# Tuning a nanobody against a bacterial copper-binding protein

The starting design is a nanobody (VHH) that sits against a loop-rich surface of a copper-binding protein from Alphaproteobacteria. All structures and outcomes here are computed predictions, not binding measurements.

Target sequence: MTRSESLMLASLALTFPAATLAGQPDWSHPMPVHVDLSSFKFAPATIRLKAGQPVLLHLVNASSGGHDFTAKDFFAAASVRSSDAAKISKGSIEVAGHQSAEVALVPKAGRYSLRCSHAFHSTLGMKGTILVQ

Starting nanobody: EVQLVESGGGLVQPGGSLTLSCAASGSNFSRKPYAWYRQAPGKKRELVAGIDIDGVSAYADSVKGRFTISRDNAKNSVYLQMNSLRAEDTAVYYCAVDLPRYRGKAHWGQGTLVTVSS

Folding the sequences together gives this model.
């Protein structure tokens, strides 16, 4: 009575889920988020995001004048896709007249100020809020 | 360098009207946004109105419906039409330009005095 209990467990191919690459967001399908920049507003003025969900921030300036998307604390708290990091300077994305910009990021929970930092634009109404829940 | 010269200030009775002018020198007037600010005695300078390069305008709440900003690119000029003037509109009025090269910094004229008094 020879009993060969074949333990097939030792040949387990270790296919680790993407979790073994912890710290790397999945950039394959970020949620698109559209923001229009114009004189003198953001549309929408309140941007609602889900914490931890990758987004593709799509900023469109259809006006002829330059605007920016200045949100220092928002960008500082976010995990920005490394290939997009150079588009952010001092917590701001400049968008020239008739141009657009895209930045992928993972937002962190919080309530953040948004403004255009061009002279007098925010005082004329070009400000908003980013709400990440 | 842009130079701004304001004119048209003066003494006006409450309920009256006045048109301020701002002559801008330098290149590319049509490619710059402009604003009017004012400073009452003992107060901080405050924004009154702004106009972008497409002619879209915006106003401080205190002047909405009474003041109109406009621009004439052919004359390199910005205007402020002030109607229904009140004593609290008494101030030195300054023309300003957004200089994109120096982001966030406005360049100012010398100002023109508006006095609203009986």
């Amino acid at each position: 009575m020879t009993r060969s209990e074949s333990l097939m467990l030792a040949s387990l191919a270790l296919t680790f889920p993407a979790a073994t690459l912890a710290g790397q967001p999945d950039w394959s399908h970020p949620m698109p988020v559209h923001v229009d920049l114009s004189s003198f507003k953001f549309a929408p003025a309140t941007i609602r995001l889900k914490a931890g969900q990758p987004v593709l921030l799509h900023l469109v300036n259809a006006s002829s004048g330059g605007h920016d998307f200045t949100a220092k604390d928002f960008f500082a708290a976010a995990s920005v896709r490394s290939s997009d990091a150079a588009k952010i300077s001092k917590g701001s994305i400049e968008v020239a007249g008739h141009q657009s910009a895209e930045v992928a990021l993972v937002p962190k929970a919080g309530r953040y100020s948004l403004r255009c930092s061009h002279a007098f634009h925010s005082t004329l109404g070009m400000k908003g809020t980013i709400l990440v829940q | 360098e842009v130079q701004l010269v304001e004119s048209g200030g003066g003494l006006v009775q409450p309920g009256g009207s006045l048109t301020l002018s701002c002559a801008a020198s330098g290149s590319n007037f049509s490619r710059k946004p402009y604003a009017w600010y004012r400073q009452a005695p003992g107060k901080k300078r405050e924004l009154v109105a702004g106009i972008d390069i497409d002619g879209v305008s915006a106003y401080a709440d205190s002047v909405k419906g009474r003041f109109t900003i406009s621009r004439d690119n052919a004359k390199n000029s910005v205007y402020l039409q002030m109607n229904s003037l009140r004593a609290e509109d008494t101030a030195v009025y300054y023309c300003a330009v957004d200089l994109p090269r120096y982001r966030g910094k406005a360049h100012w004229g010398q100002g023109t005095l508006v006095t609203v008094s009986s």

Numbering runs sequentially along each chain, without an antibody scheme. The nanobody's P33 and A35 (CDR1) and Y37 and L47 (framework) gather around target F120, and L47 also meets the target's helical T123 and L124. CDR2 lies along target S39, F40, S64 and G65, while CDR3 reaches target H118, A119 and the acidic pair D68 and E94.

Each candidate is compared with the parent sequence, the best design up to that point.

## D to W at position 98, G to H at position 104

In CDR3, D98 hydrogen-bonds to target H118 and rests against A119 and F120, while the binder's G104 grazes target S117, H118 and A119. The pair is predicted to be neutral and is not kept. W98 retains the packing without the hydrogen bond, and H104 only brushes target S117. Elsewhere, binder D52 gains a hydrogen bond to target H121 and binder Y37 leaves F120, so gains and losses may cancel.

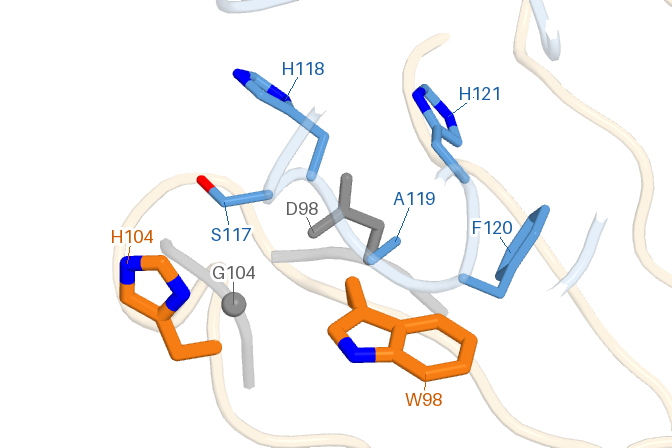
D to W at 98 and G to H at 104, with old side chains gray, new ones orange and target S117 to H121 blue. These views use one predicted model apiece and draw its polar contacts as dashes; the text follows the consensus of the predictions, so the two can differ.

## D to E at position 98

This change lengthens the acid that bonds to target H118 by one carbon. Predicted affinity holds about level, and the parent sequence stays. E98 keeps that bond, packs against H118 and adds a hydrogen bond to the target's A119 backbone, but these extra contacts bring no evident benefit.

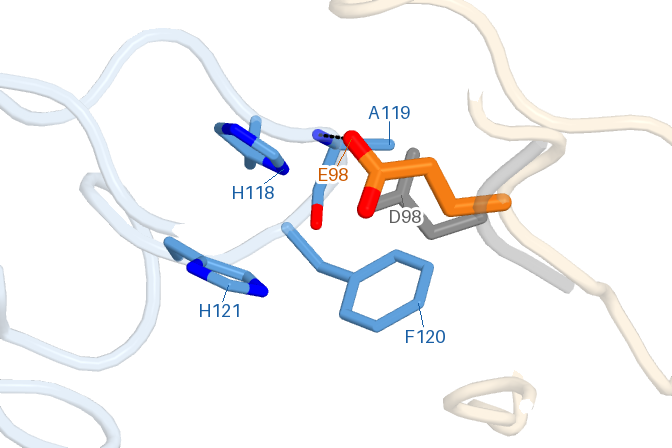
D to E at 98, beside target H118 to H121.

## D to E at position 98, R to K at position 103

The longer acid by target H118 now accompanies a change at CDR3's R103, which forms salt bridges with target D68 and E94 and a hydrogen bond with S92. The candidate outperforms the parent sequence in silico, and both changes carry forward.

K103 keeps both salt bridges and trades the S92 bond for packing against target H118. E98 again reaches the A119 backbone, and binder A96 meets target F120. Since E98 alone is neutral, lysine makes the difference here, perhaps by fitting beside H118 while still reaching the acids. Whether it needs E98 is untested.

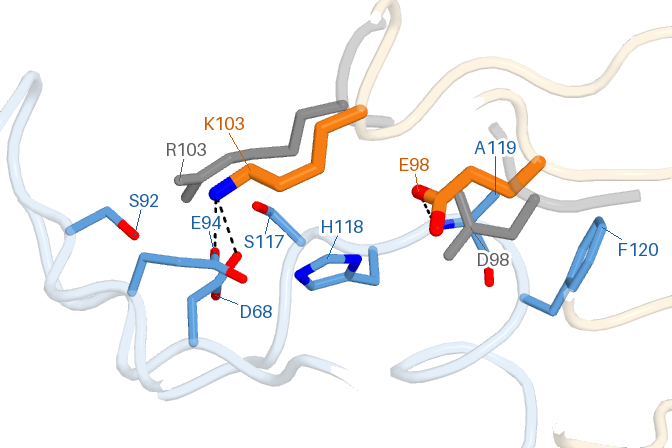
D to E at 98 and R to K at 103, with target D68, S92, E94 and S117 to F120.

## G to N at position 104

G104 lies at the edge of target S117, H118 and A119. Asparagine is predicted to be neutral, so glycine stays. N104 touches those residues just as lightly. Binder E98 swaps its bond to the target's A119 backbone for one to H121, and binder K103 gains a backbone bond to A119, but some packing on F120 disappears. The exchange seems roughly even.

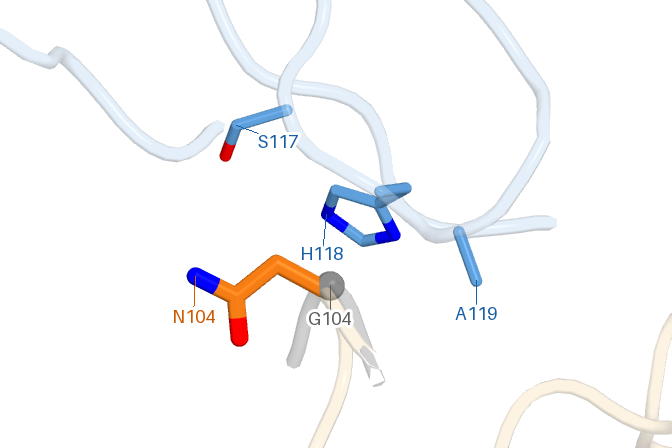
G to N at 104, near target S117, H118 and A119.

## A to Y at position 35

The small A35 of CDR1 sits against target F120. With tyrosine, predicted affinity falls, and the change is dropped. Y35 touches target F40, F120 and L124 and hydrogen-bonds to H121 and the A119 backbone. However, binder P33 and E98 lose contact with F120, suggesting that the large ring disturbs the existing fit despite its many contacts.

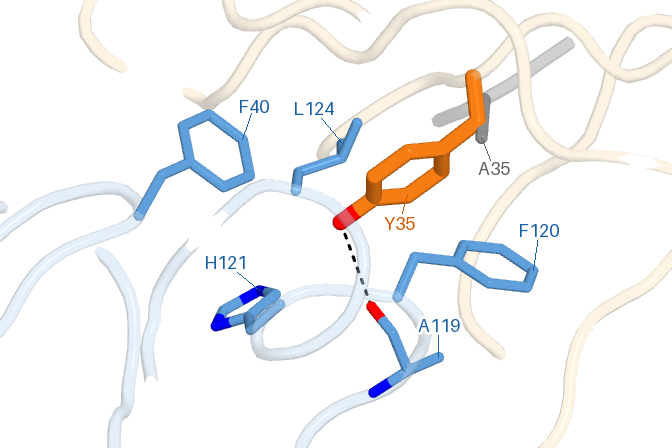
A to Y at 35, among target F40, A119, F120, H121 and L124.

## E to L at position 98, K to G at position 103

E98 hydrogen-bonds to target H118 and the A119 backbone, and K103 pairs with target D68 and E94. Replacing both is predicted to be strongly deleterious, so the parent sequence stands. L98 still leans on target A119 and F120, but its side chain cannot hydrogen-bond, and G103 makes no lasting contact. Losing these polar interactions is the likely cause, though the two changes cannot be separated.

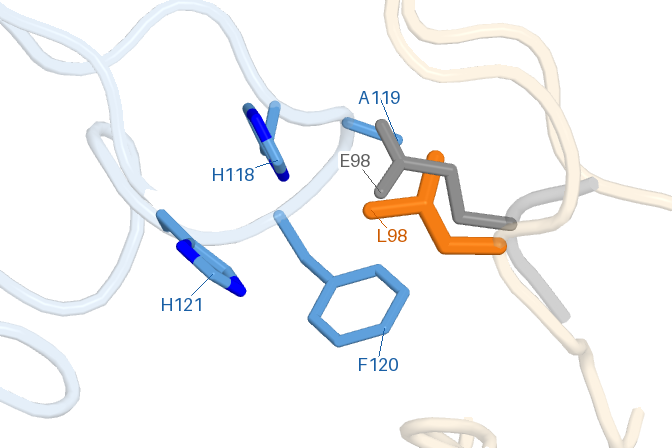
E to L at 98, beside target H118 to H121.

## G to R at position 50, K to Y at position 105

G50 in CDR2 skims target F40 and L124, and K105 in CDR3 skims target A119. The candidate underperforms badly in silico and is discarded. No reliable bound arrangement emerges, so there are no new contacts to interpret. A long, charged arginine may be hard to fit against this hydrophobic patch, but Y105 could also contribute.

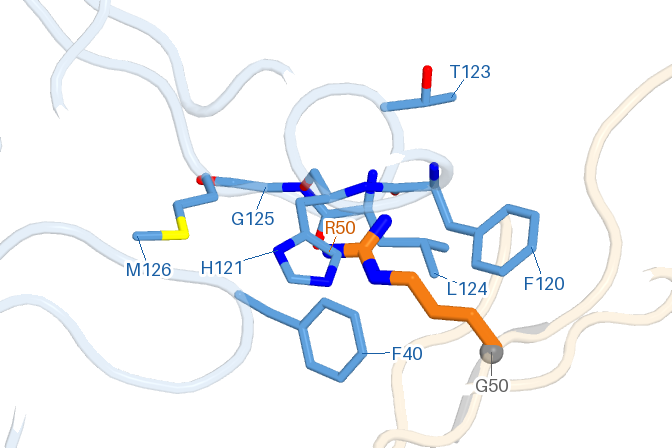
G to R at 50, overlaid on the parent sequence's pose, with target F40, F120, H121 and T123 to M126.

## D to S at position 52, Y to V at position 59

In CDR2, D52 touches and hydrogen-bonds to target S39, while Y59 has only glancing contact with target L124. Predicted affinity is essentially unchanged, and neither change is kept. S52 rests against target F40 instead, and V59 has no persistent partner. Neither the S39 bond nor the tyrosine ring appears essential.

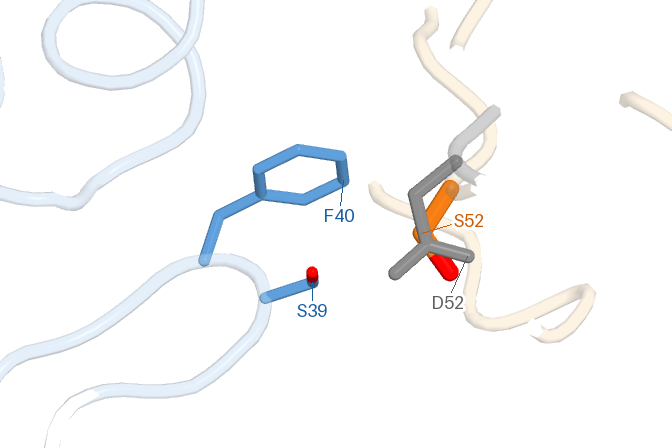
D to S at 52, by target S39 and F40.

## V to D at position 56, K to N at position 103

V56 of CDR2 lies against target S39, and K103 bridges target D68 and E94. This combination is predicted to be deleterious and is set aside. D56 only grazes target S39 and F40, and the uncharged N103 holds no stable contact. The missing salt bridges are a plausible cause, although weaker packing at position 56 may share the blame.

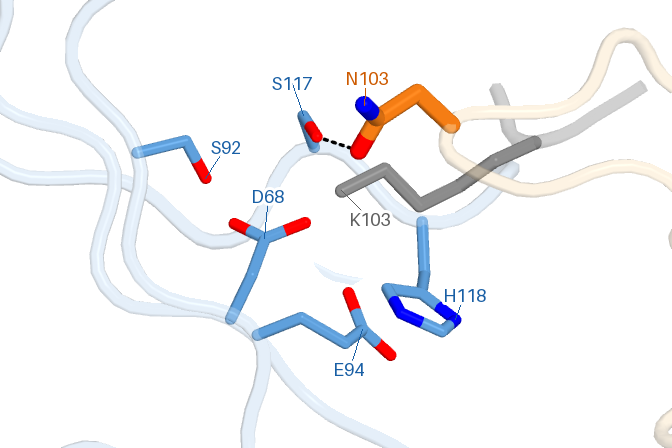
K to N at 103, with target D68, S92, E94, S117 and H118.

## D to Q at position 54, G to V at position 104

D54 in CDR2 hydrogen-bonds to both the side chain and backbone of target S64, whereas G104 sits loosely by target S117 to A119. Predicted affinity falls sharply, and the parent sequence remains. Q54 touches target S63 and S64 but keeps only the backbone bond. V104 reaches target F120, which loses its contact with binder P33. Either a looser hold on S64 or crowding at F120 could explain the drop.

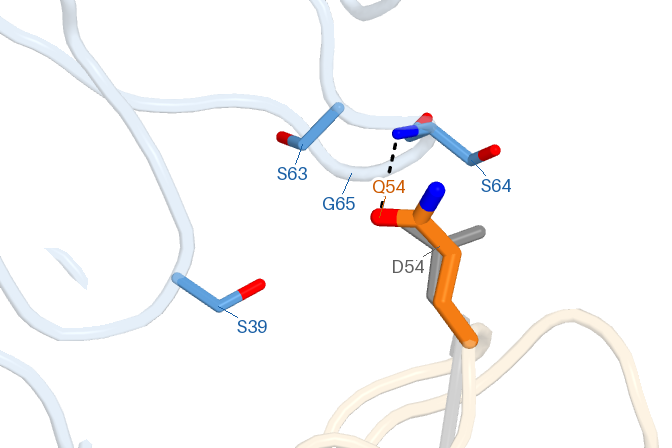
D to Q at 54, near target S39, S63, S64 and G65.

## D to S at position 52

D52, the hydrogen-bond partner of target S39, now changes alone. The candidate matches the parent sequence in silico and is not adopted. This time S52 bonds to S39 as well as touching target F40. A small polar residue seems to serve here without a negative charge.

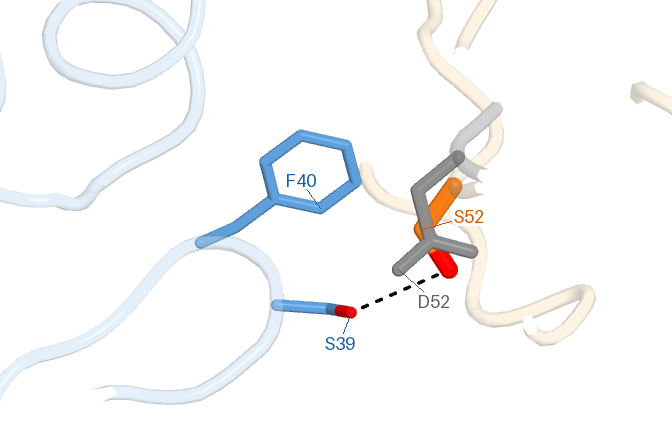
D to S at 52, with target S39 and F40.

## G to V at position 50, K to S at position 103

G50 is barely within reach of target F40 and L124, while K103 engages target D68, E94 and H118. The pair is predicted to be highly deleterious and is rejected. V50 nestles against target F40, F120 and L124, but S103 finds no steady partner. The added hydrophobic contact apparently cannot replace the salt bridges, and valine may itself crowd the site.

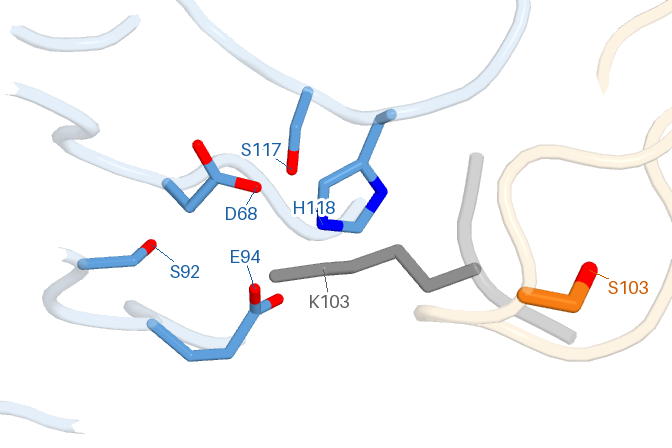
K to S at 103, with target D68, S92, E94, S117 and H118.

## D to P at position 54, E to D at position 98

D54 holds target S64 through hydrogen bonds, as E98 does target H118 and A119. The candidate underperforms by a wide margin in silico, and both changes are dropped. P54 loses the bonds and merely brushes target S39 and S64. D98 keeps the contacts of E98, although binder K103 slips off H118. This points toward proline, which cannot donate hydrogen bonds and restricts the backbone, but no candidate isolates it.

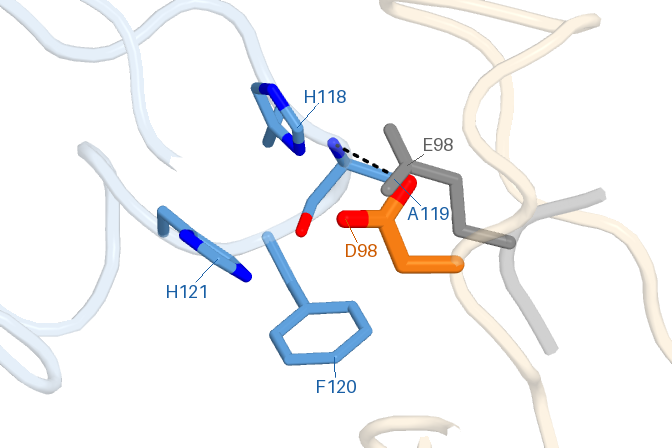
E to D at 98, beside target H118 to H121.

## A to G at position 58

A58 in CDR2 rests against target F40 and L124. Removing its methyl group is predicted to be beneficial, and G58 joins the parent sequence. Glycine touches both residues only faintly, and binder A96 leaves target F120, so the contacts do not explain the gain. Extra room or backbone freedom is a possibility.

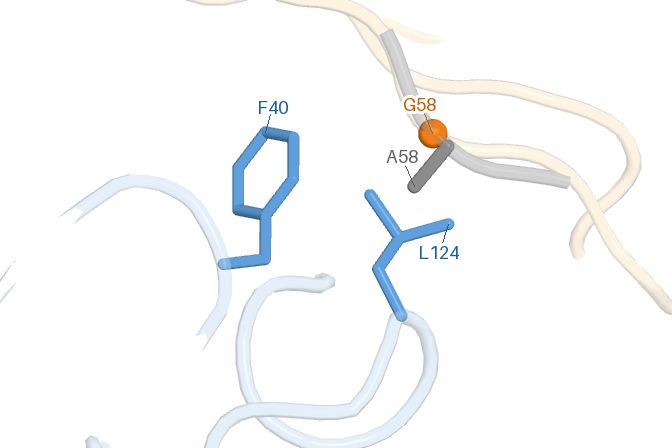
A to G at 58, by target F40 and L124.

## K to N at position 32, A to V at position 106

K32 in CDR1 has no lasting target contact, and A106 in CDR3 just reaches target A119. Predicted affinity rises, and both changes are kept. N32 likewise has no steady partner, while V106 lightly touches target A119 and F120. Valine may extend the hydrophobic rim around F120, but the contacts say little, and neither change can be credited alone.

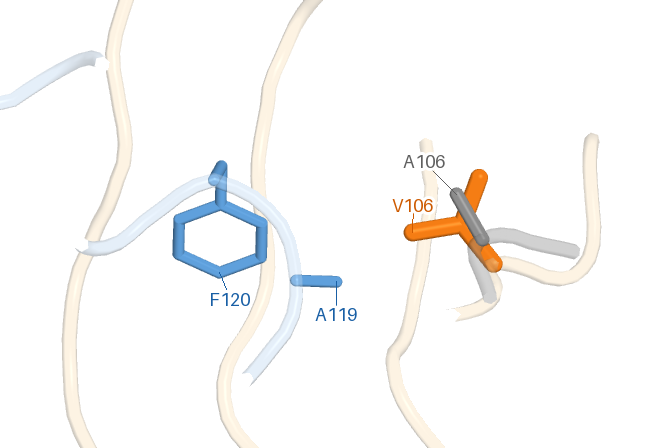
A to V at 106, near target A119 and F120.

## The resulting design

The best design overall carries N32, G58, E98, K103 and V106. It far outperforms the starting nanobody in silico, and its interface is predicted with confidence.

Final sequence: EVQLVESGGGLVQPGGSLTLSCAASGSNFSRNPYAWYRQAPGKKRELVAGIDIDGVSGYADSVKGRFTISRDNAKNSVYLQMNSLRAEDTAVYYCAVELPRYKGKVHWGQGTLVTVSS

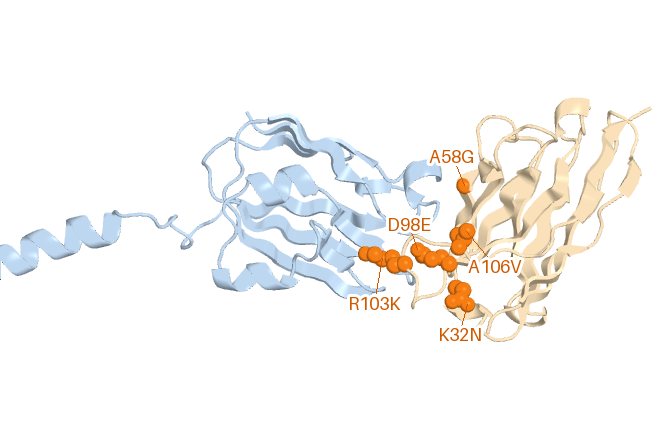
The whole final complex, with the target pale blue, the binder pale orange and side chains that differ from the start as orange spheres.

## What this target wants from a binder

The predictions favor polar anchors around a hydrophobic center. At binder position 103, they favor a positive charge facing target D68 and E94, with lysine preferred to arginine when E98 is present. Glutamate at 98 suits target H118 and the A119 backbone, although the neutral tryptophan candidate suggests that an acid is not indispensable. Aspartate at 54 suits the hydrogen-bonding groups of target S64. Every candidate that removes the charge at 103 or replaces D54 fares worse, though each also carries a second change.

Around target F40, F120 and L124, the predictions favor keeping binder P33 and L47 alongside small residues: alanine at 35 and glycine at 58 and, less certainly, 50. Position 52 tolerates serine, position 104 tolerates asparagine, and N32 with V106 is favored as a pair. The things to avoid are bulk at 35 and probably 50, loss of the polar anchors, and the assumption that more contacts mean higher predicted affinity.